# Fitting a nanobody to a PemK/MazF toxin

How can a binder cover hydrophobic side chains while also satisfying the charges and exposed backbone beside them? That is the problem at this site on a type II toxin-antitoxin system PemK/MazF family toxin from Actinomycetota. All structures and outcomes here are computed predictions, not experimental measurements.

Target sequence: MPHRAEIWWAEVPGDKVRPVLVLTRERFIVRLHSVLVAPVTSRVRGIPTEVELTEQDGLPRACAANLDNLFTLRRERLRERIALLPAVRMDEVCRAYRFAAGC

Starting nanobody: QVQLVESGGGLVQAGGSLRLSCVVSGSISSEYRLGWYRQAPGKQRELVAAINSVDRIHYVDSVKGRFTISKDNAKKTVYLQMNSLKPEDTADYFCNLMLSLDPRDNVWGQGTQVTVSS

A model of the two together, with the target as the first chain:
């Protein structure tokens, strides 16, 4: 069962297995067939729509959640959990999303 | 070439303890995460605990307070101390080395079976 703020390896249709950050509100995950996710990539561009994630977040090395490229994914496509981000990091994710969406 | 060798699995009664060890052979970068995953029959493999190169530790909620992950850098070994074991902890336990977020850069051990009887 995935939860909001978790990073998972996911099977993305038409793509390879990729790391994704789960954004769907916690209360709705069990009710929904799909979850809203942001891809996590090794290329860090340093732009406002990215959140840089590092070893301090429990990861092996620096990477970025990309809030410009959100998509939905069937819940069963999430294979293995990698990490859970603390609330302060999710505040940064929300700010990057608001920037990406023009809010 | 990096290899992971687990040990310490076995049969134990509920309430008992086991200590798993995973020895890392070969050269690895200064940036990594070591962890333990488990897989029960018919279930997806799940993260249990992880520790990275800067000693950030994560546990899954079902094991918090019962399991402890640690590492010994000199011995290139990661440990999982499992206390207050329950039958639902029965699984194959796998050591994992994560060098990047690309799963192809992960190294997995062969696993060690833990069976908790009532």

Numbering is sequential along each chain rather than following an antibody scheme. Every substitution is in the binder, and each variant is made from, and compared with, the running best.

## D102S

What happens when serine replaces aspartate in CDR3?

The predicted effect is positive, and D102S is carried forward. Asp102 only grazes target Lys16, and Ser102 only grazes target Trp9. Elsewhere, binder Arg104 no longer sits near the like-charged Lys16, so relief of repulsion may contribute.

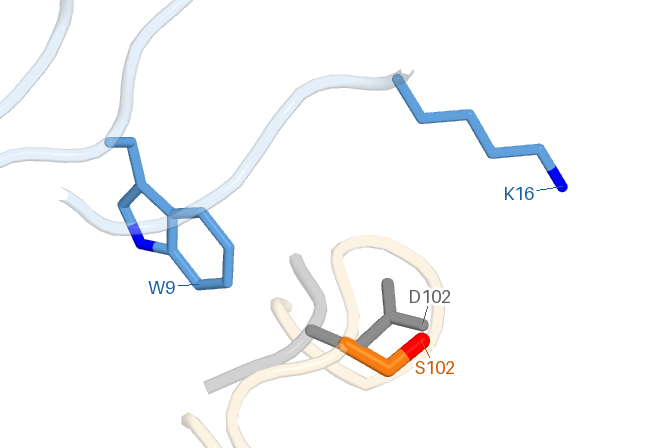
D102S is shown with the old side chain gray, the new one orange, and target Trp9 and Lys16 blue. Dashes in these pictures mark polar contacts in a single prediction; the description keeps to bonds found in a majority of the models.

## S53D and S102L

How does aspartate in CDR2 fare alongside leucine in CDR3?

The predicted effect is strongly negative. Both serines make only glancing contacts, with target Pro60 and Trp9 respectively. Asp53 forms a salt bridge with target Arg43, and Leu102 rests on target Trp9 and Val17, but the nanobody adopts a different pose. Neither substitution can be singled out.

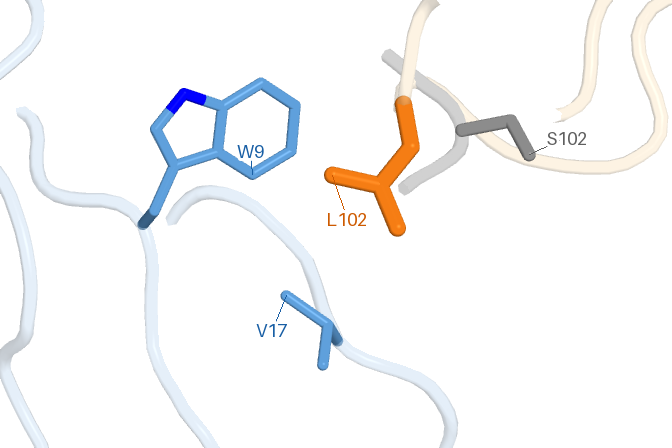
S102L is shown with target Trp9 and Val17.

## N52Q

What follows from lengthening a CDR2 amide by one carbon?

This has a large negative predicted effect. Asn52 hydrogen-bonds to the backbone of target Glu55 and Leu59, whereas the glutamine variant cannot be placed reliably. The longer side chain probably overshoots these partners.

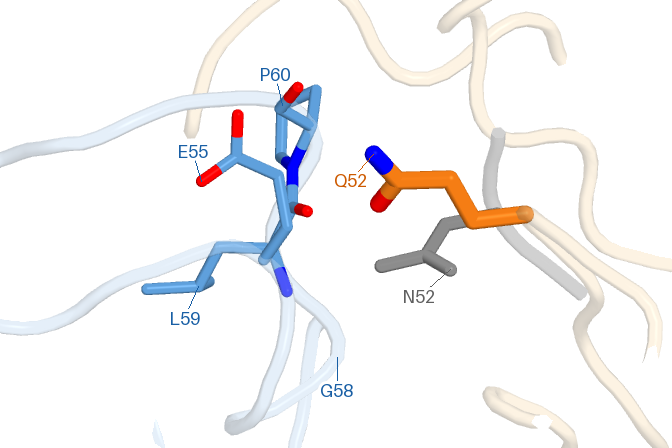
N52Q is overlaid on the earlier pose beside target Glu55 and Leu59.

## R33V and S100G

What if side chains in CDR1 and CDR3 both shrink?

The predicted effect is sharply negative, and the binding position becomes uncertain. Arg33 lies against target Pro60 and hydrogen-bonds to the backbone of target Ile82, a bond valine's side chain cannot make. Glycine also removes the side chain resting on target Arg61. This variant cannot separate the two losses.

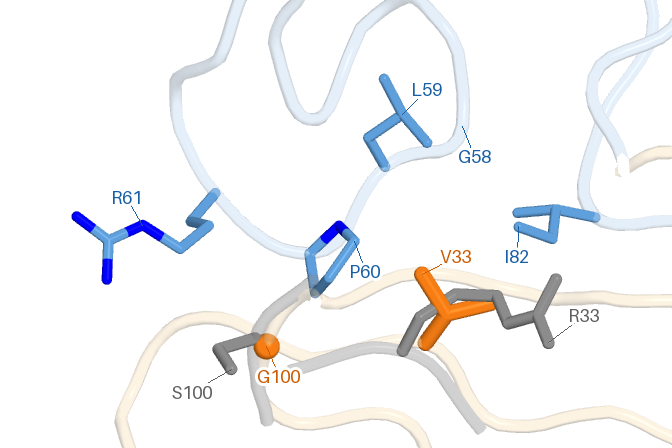
R33V and S100G are shown with target Pro60, Arg61 and Ile82.

## S100E

How does a negative charge fare at this CDR3 position?

It has a strongly negative predicted effect. Ser100 sits against target Arg61, which might seem a natural partner for glutamate, yet no dependable pose emerges. The space may be too tight for a longer side chain.

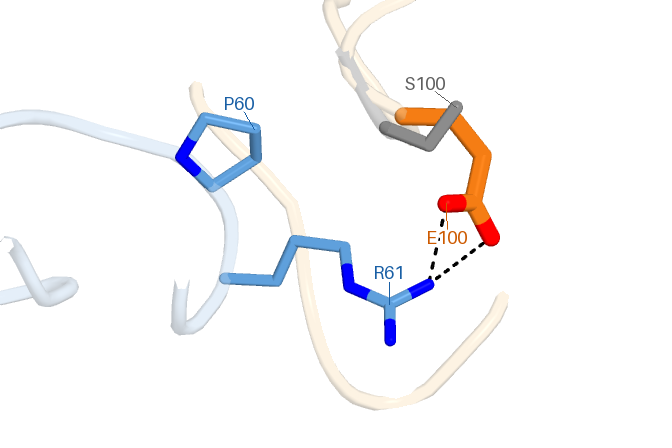
S100E is shown with target Pro60 and Arg61.

## L101F

What does an aromatic ring do in the middle of CDR3?

Its predicted effect is large and negative. Leu101 nestles against target Pro19, Pro60 and Cys63. Phenylalanine keeps these partners and adds target Leu59 and Arg61, so lost contacts do not explain the result. The rigid ring may fit less comfortably despite touching more.

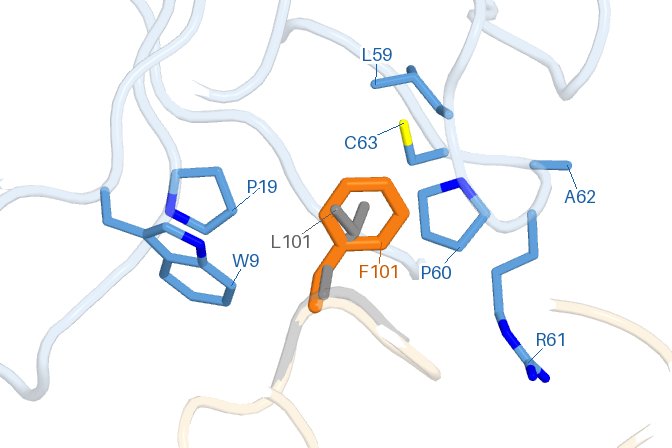
L101F is shown with target Pro19, Leu59, Pro60, Arg61 and Cys63.

## M98R

What happens when arginine replaces methionine early in CDR3?

The predicted effect is heavily negative. Met98 fits among target Trp9, Pro60 and Ile82, while the arginine variant has no credible placement. Putting a charge among these nonpolar groups probably costs hydration with little in return.

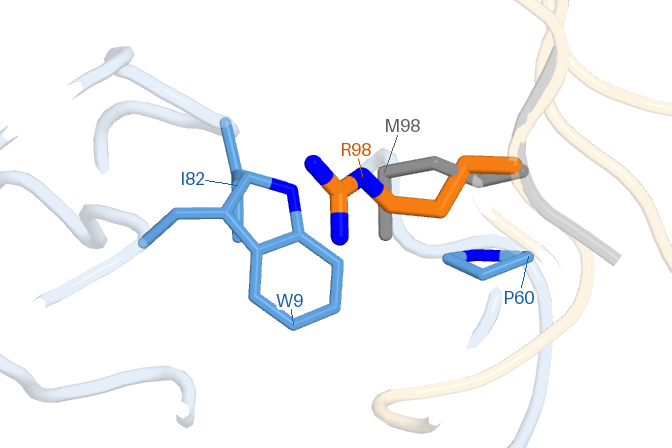
M98R is overlaid on the earlier pose beside target Trp9, Pro60 and Ile82.

## E31W

How does tryptophan compare with glutamate in CDR1?

The change has a strongly negative predicted effect, leaving the pose unresolved. Glu31 forms a salt bridge with target Arg61 but also lies near the like-charged target Glu55. Tryptophan removes both interactions, and its bulk may suit this polar spot poorly.

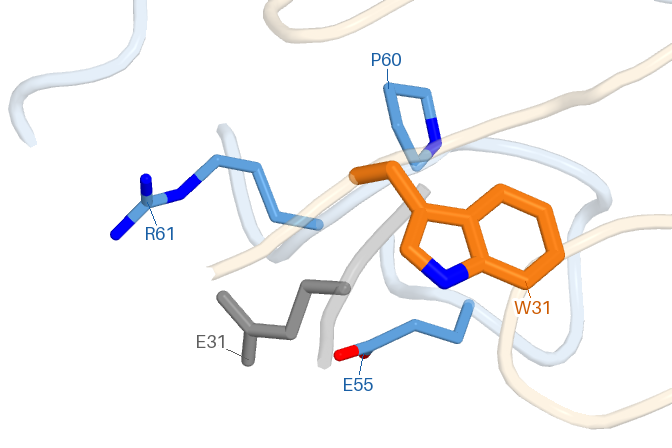
E31W is overlaid on the earlier pose beside target Glu55 and Arg61.

## R56K

What comes of exchanging one basic residue for another in CDR2?

Here the predicted effect is positive, so R56K joins D102S. Binder Arg56 touches target Gln56 and Gly58 and hydrogen-bonds to the glutamine's backbone. Lysine keeps only the packing against Gln56, and the contacts do not explain the gain.

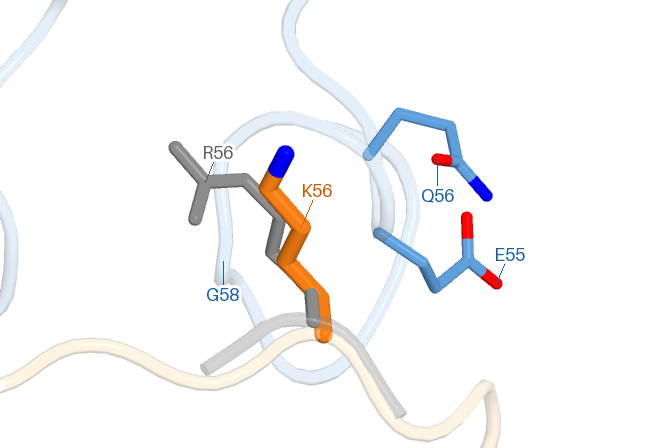
R56K is shown with target Glu55, Gln56 and Gly58.

## E31L and R33W

What if both of these CDR1 charges become hydrophobic?

Together they have a large negative predicted effect, with no reliable pose. Leucine cannot reproduce Glu31's salt bridge to target Arg61, and tryptophan is unlikely to mimic Arg33's reach to the backbone of target Ile82. Either could be responsible.

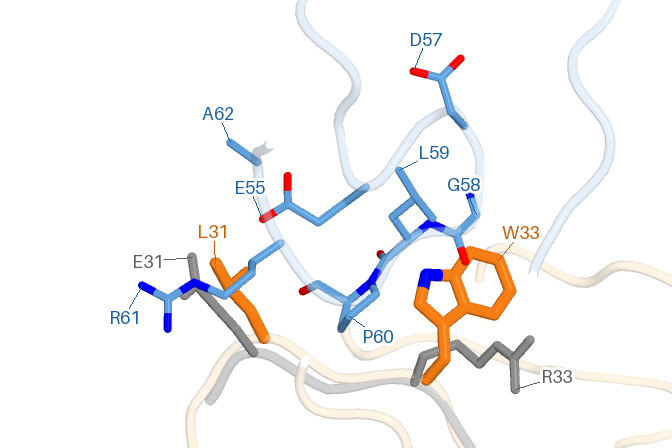
E31L and R33W are overlaid on the earlier pose beside target Glu55, Pro60 and Arg61.

## L101P and P103Q

What follows from moving CDR3's proline two positions earlier?

The predicted effect is steeply negative, and the placement is uncertain. In the running best, Leu101 meets target Pro19 and Cys63, while Pro103 lies on target Trp9 and Val17. The pair may disturb both loop shape and hydrophobic packing.

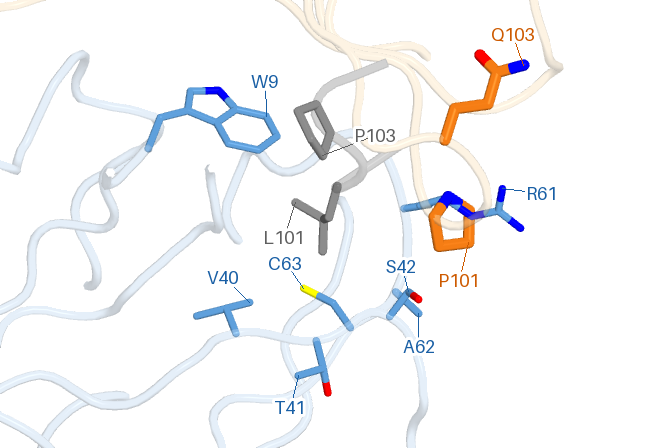
L101P and P103Q are overlaid on the earlier pose beside target Trp9, Val40 and Cys63.

## N52D

How does an acid compare with a CDR2 amide of similar size?

Aspartate's predicted effect is strongly negative, with no convincing pose. Unlike Asn52, its side chain cannot donate hydrogen bonds to the backbone of target Glu55 and Leu59. Taken with N52Q, this suggests that both reach and donor chemistry matter.

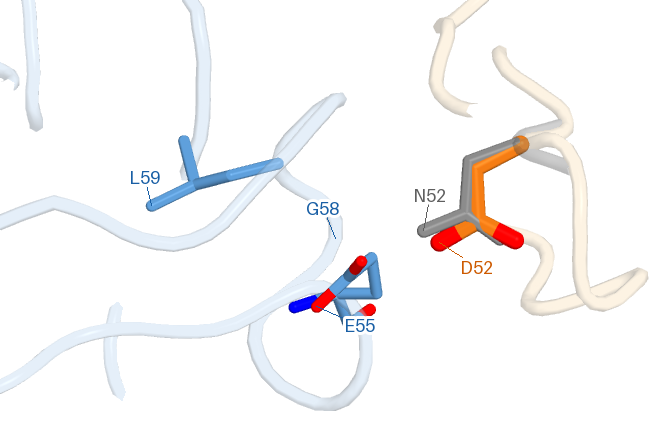
N52D is overlaid on the earlier pose beside target Glu55 and Leu59.

## K56R and S100G

What happens when arginine returns to CDR2 and glycine enters CDR3?

The predicted effect is about neutral, and the running best stands. Arginine regains its hydrogen bond to the backbone of target Gln56. In this comparison, serine and glycine both just brush target Trp9, Pro60 and Arg61. Glycine seems tolerable, casting suspicion on R33V in the earlier pair, although the substitutions here could offset each other.

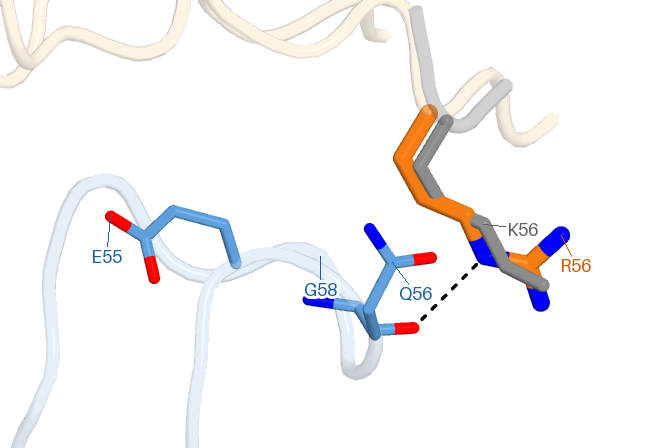
K56R is shown with target Glu55, Gln56 and Gly58.

## E31S and H58Q

How does serine in CDR1 fare with glutamine in CDR2?

The pair has a positive predicted effect, and both are kept. Ser31 gives up the salt bridge to target Arg61 but hydrogen-bonds to target Glu55, replacing a likely repulsion. Binder Gln58 trades histidine's hydrogen bond with target Arg81 for packing on target Ala83 and a hydrogen bond to the backbone of target Leu84. Either or both may supply the gain.

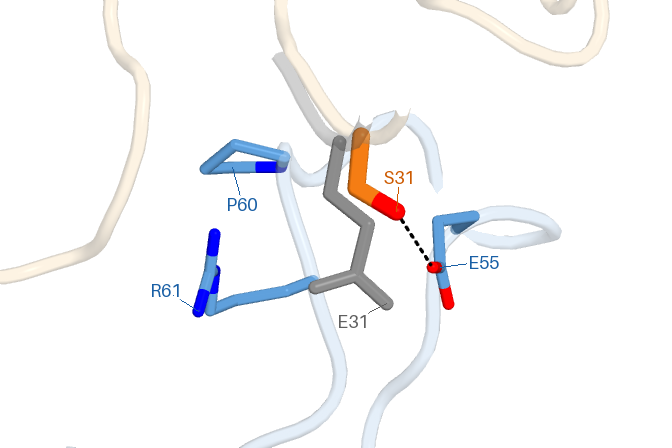
E31S is shown with target Glu55, Pro60 and Arg61.

## V54A

What does trimming a CDR2 valine do?

The predicted effect is essentially neutral, so valine stays. Val54 leans on target Glu55, which alanine hardly reaches, while binder Lys56 gains a hydrogen bond to target Gln56. The valine contact appears minor or replaceable.

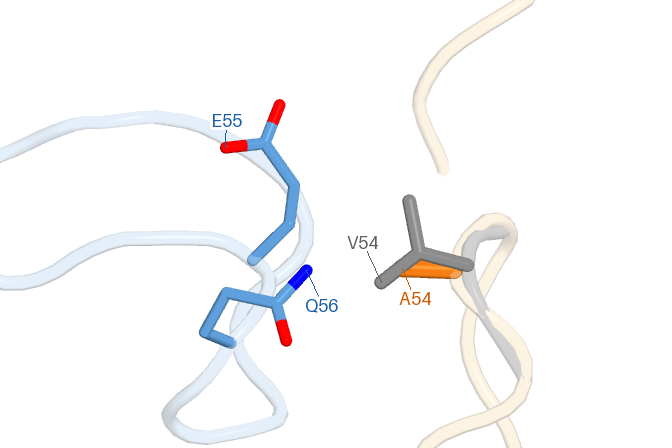
V54A is shown with target Glu55 and Gln56.

## S100T

What difference does one extra methyl group make in CDR3?

It has a large negative predicted effect. Threonine rests on target Arg61, as serine does. Binder Leu101 gains contacts, but framework Tyr37 and Leu47 lose their packing on target Glu80 and Arg81. The branched side chain may nudge the nanobody out of alignment.

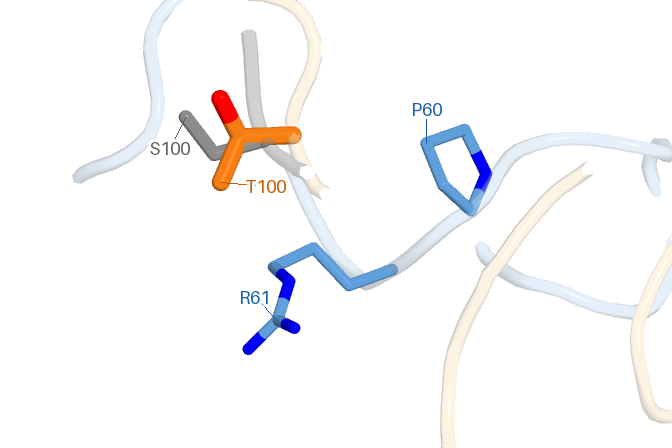
S100T is shown with target Pro60 and Arg61.

## S29W and N106M

What happens with larger hydrophobic residues in CDR1 and CDR3?

The predicted effect is severely negative, and no pose can be trusted. Ser29 only skims target Arg61, while Asn106 lies against target Trp9. Added bulk at either position could obstruct the fit.

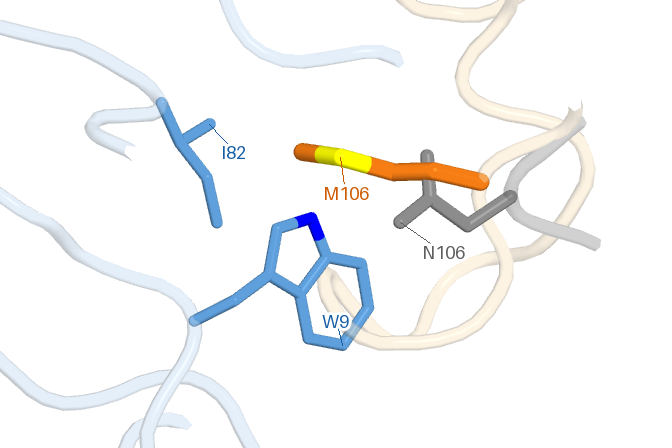
N106M is overlaid on the earlier pose beside target Trp9 and Ile82.

## What this target wants

The overall best design carries E31S, R56K, H58Q and D102S. Its modelled interface is confident, and the predicted effect relative to the start is strongly positive.

Final nanobody: QVQLVESGGGLVQAGGSLRLSCVVSGSISSSYRLGWYRQAPGKQRELVAAINSVDKIQYVDSVKGRFTISKDNAKKTVYLQMNSLKPEDTADYFCNLMLSLSPRDNVWGQGTQVTVSS

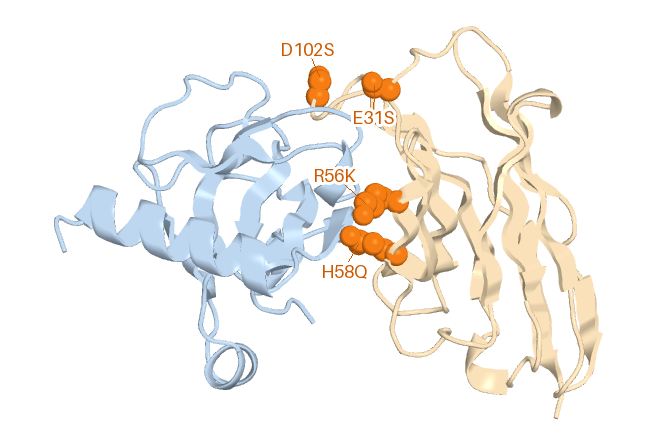
The final complex shows the target in pale blue, the binder in pale orange, and the substituted side chains as orange spheres.

The predictions favor a fitted hydrophobic center, with binder Met98, Leu101 and Pro103 covering the patch around target Trp9, Pro19 and Pro60. Around it, they favor keeping binder Asn52 and Arg33 as hydrogen-bond donors to the target's backbone. Framework Tyr37, Gln44 and Arg45 add polar contacts along target Leu78 to Arg81, although these positions go untested.

The favored binder also has small side chains at 100 and 102, lysine at 56, and Ser31 together with Gln58, while position 54 accepts valine or alanine. The predictions argue against charge at 98, a longer or acidic residue at 52, anything larger than serine at 100, and aromatic bulk at 31 or 101.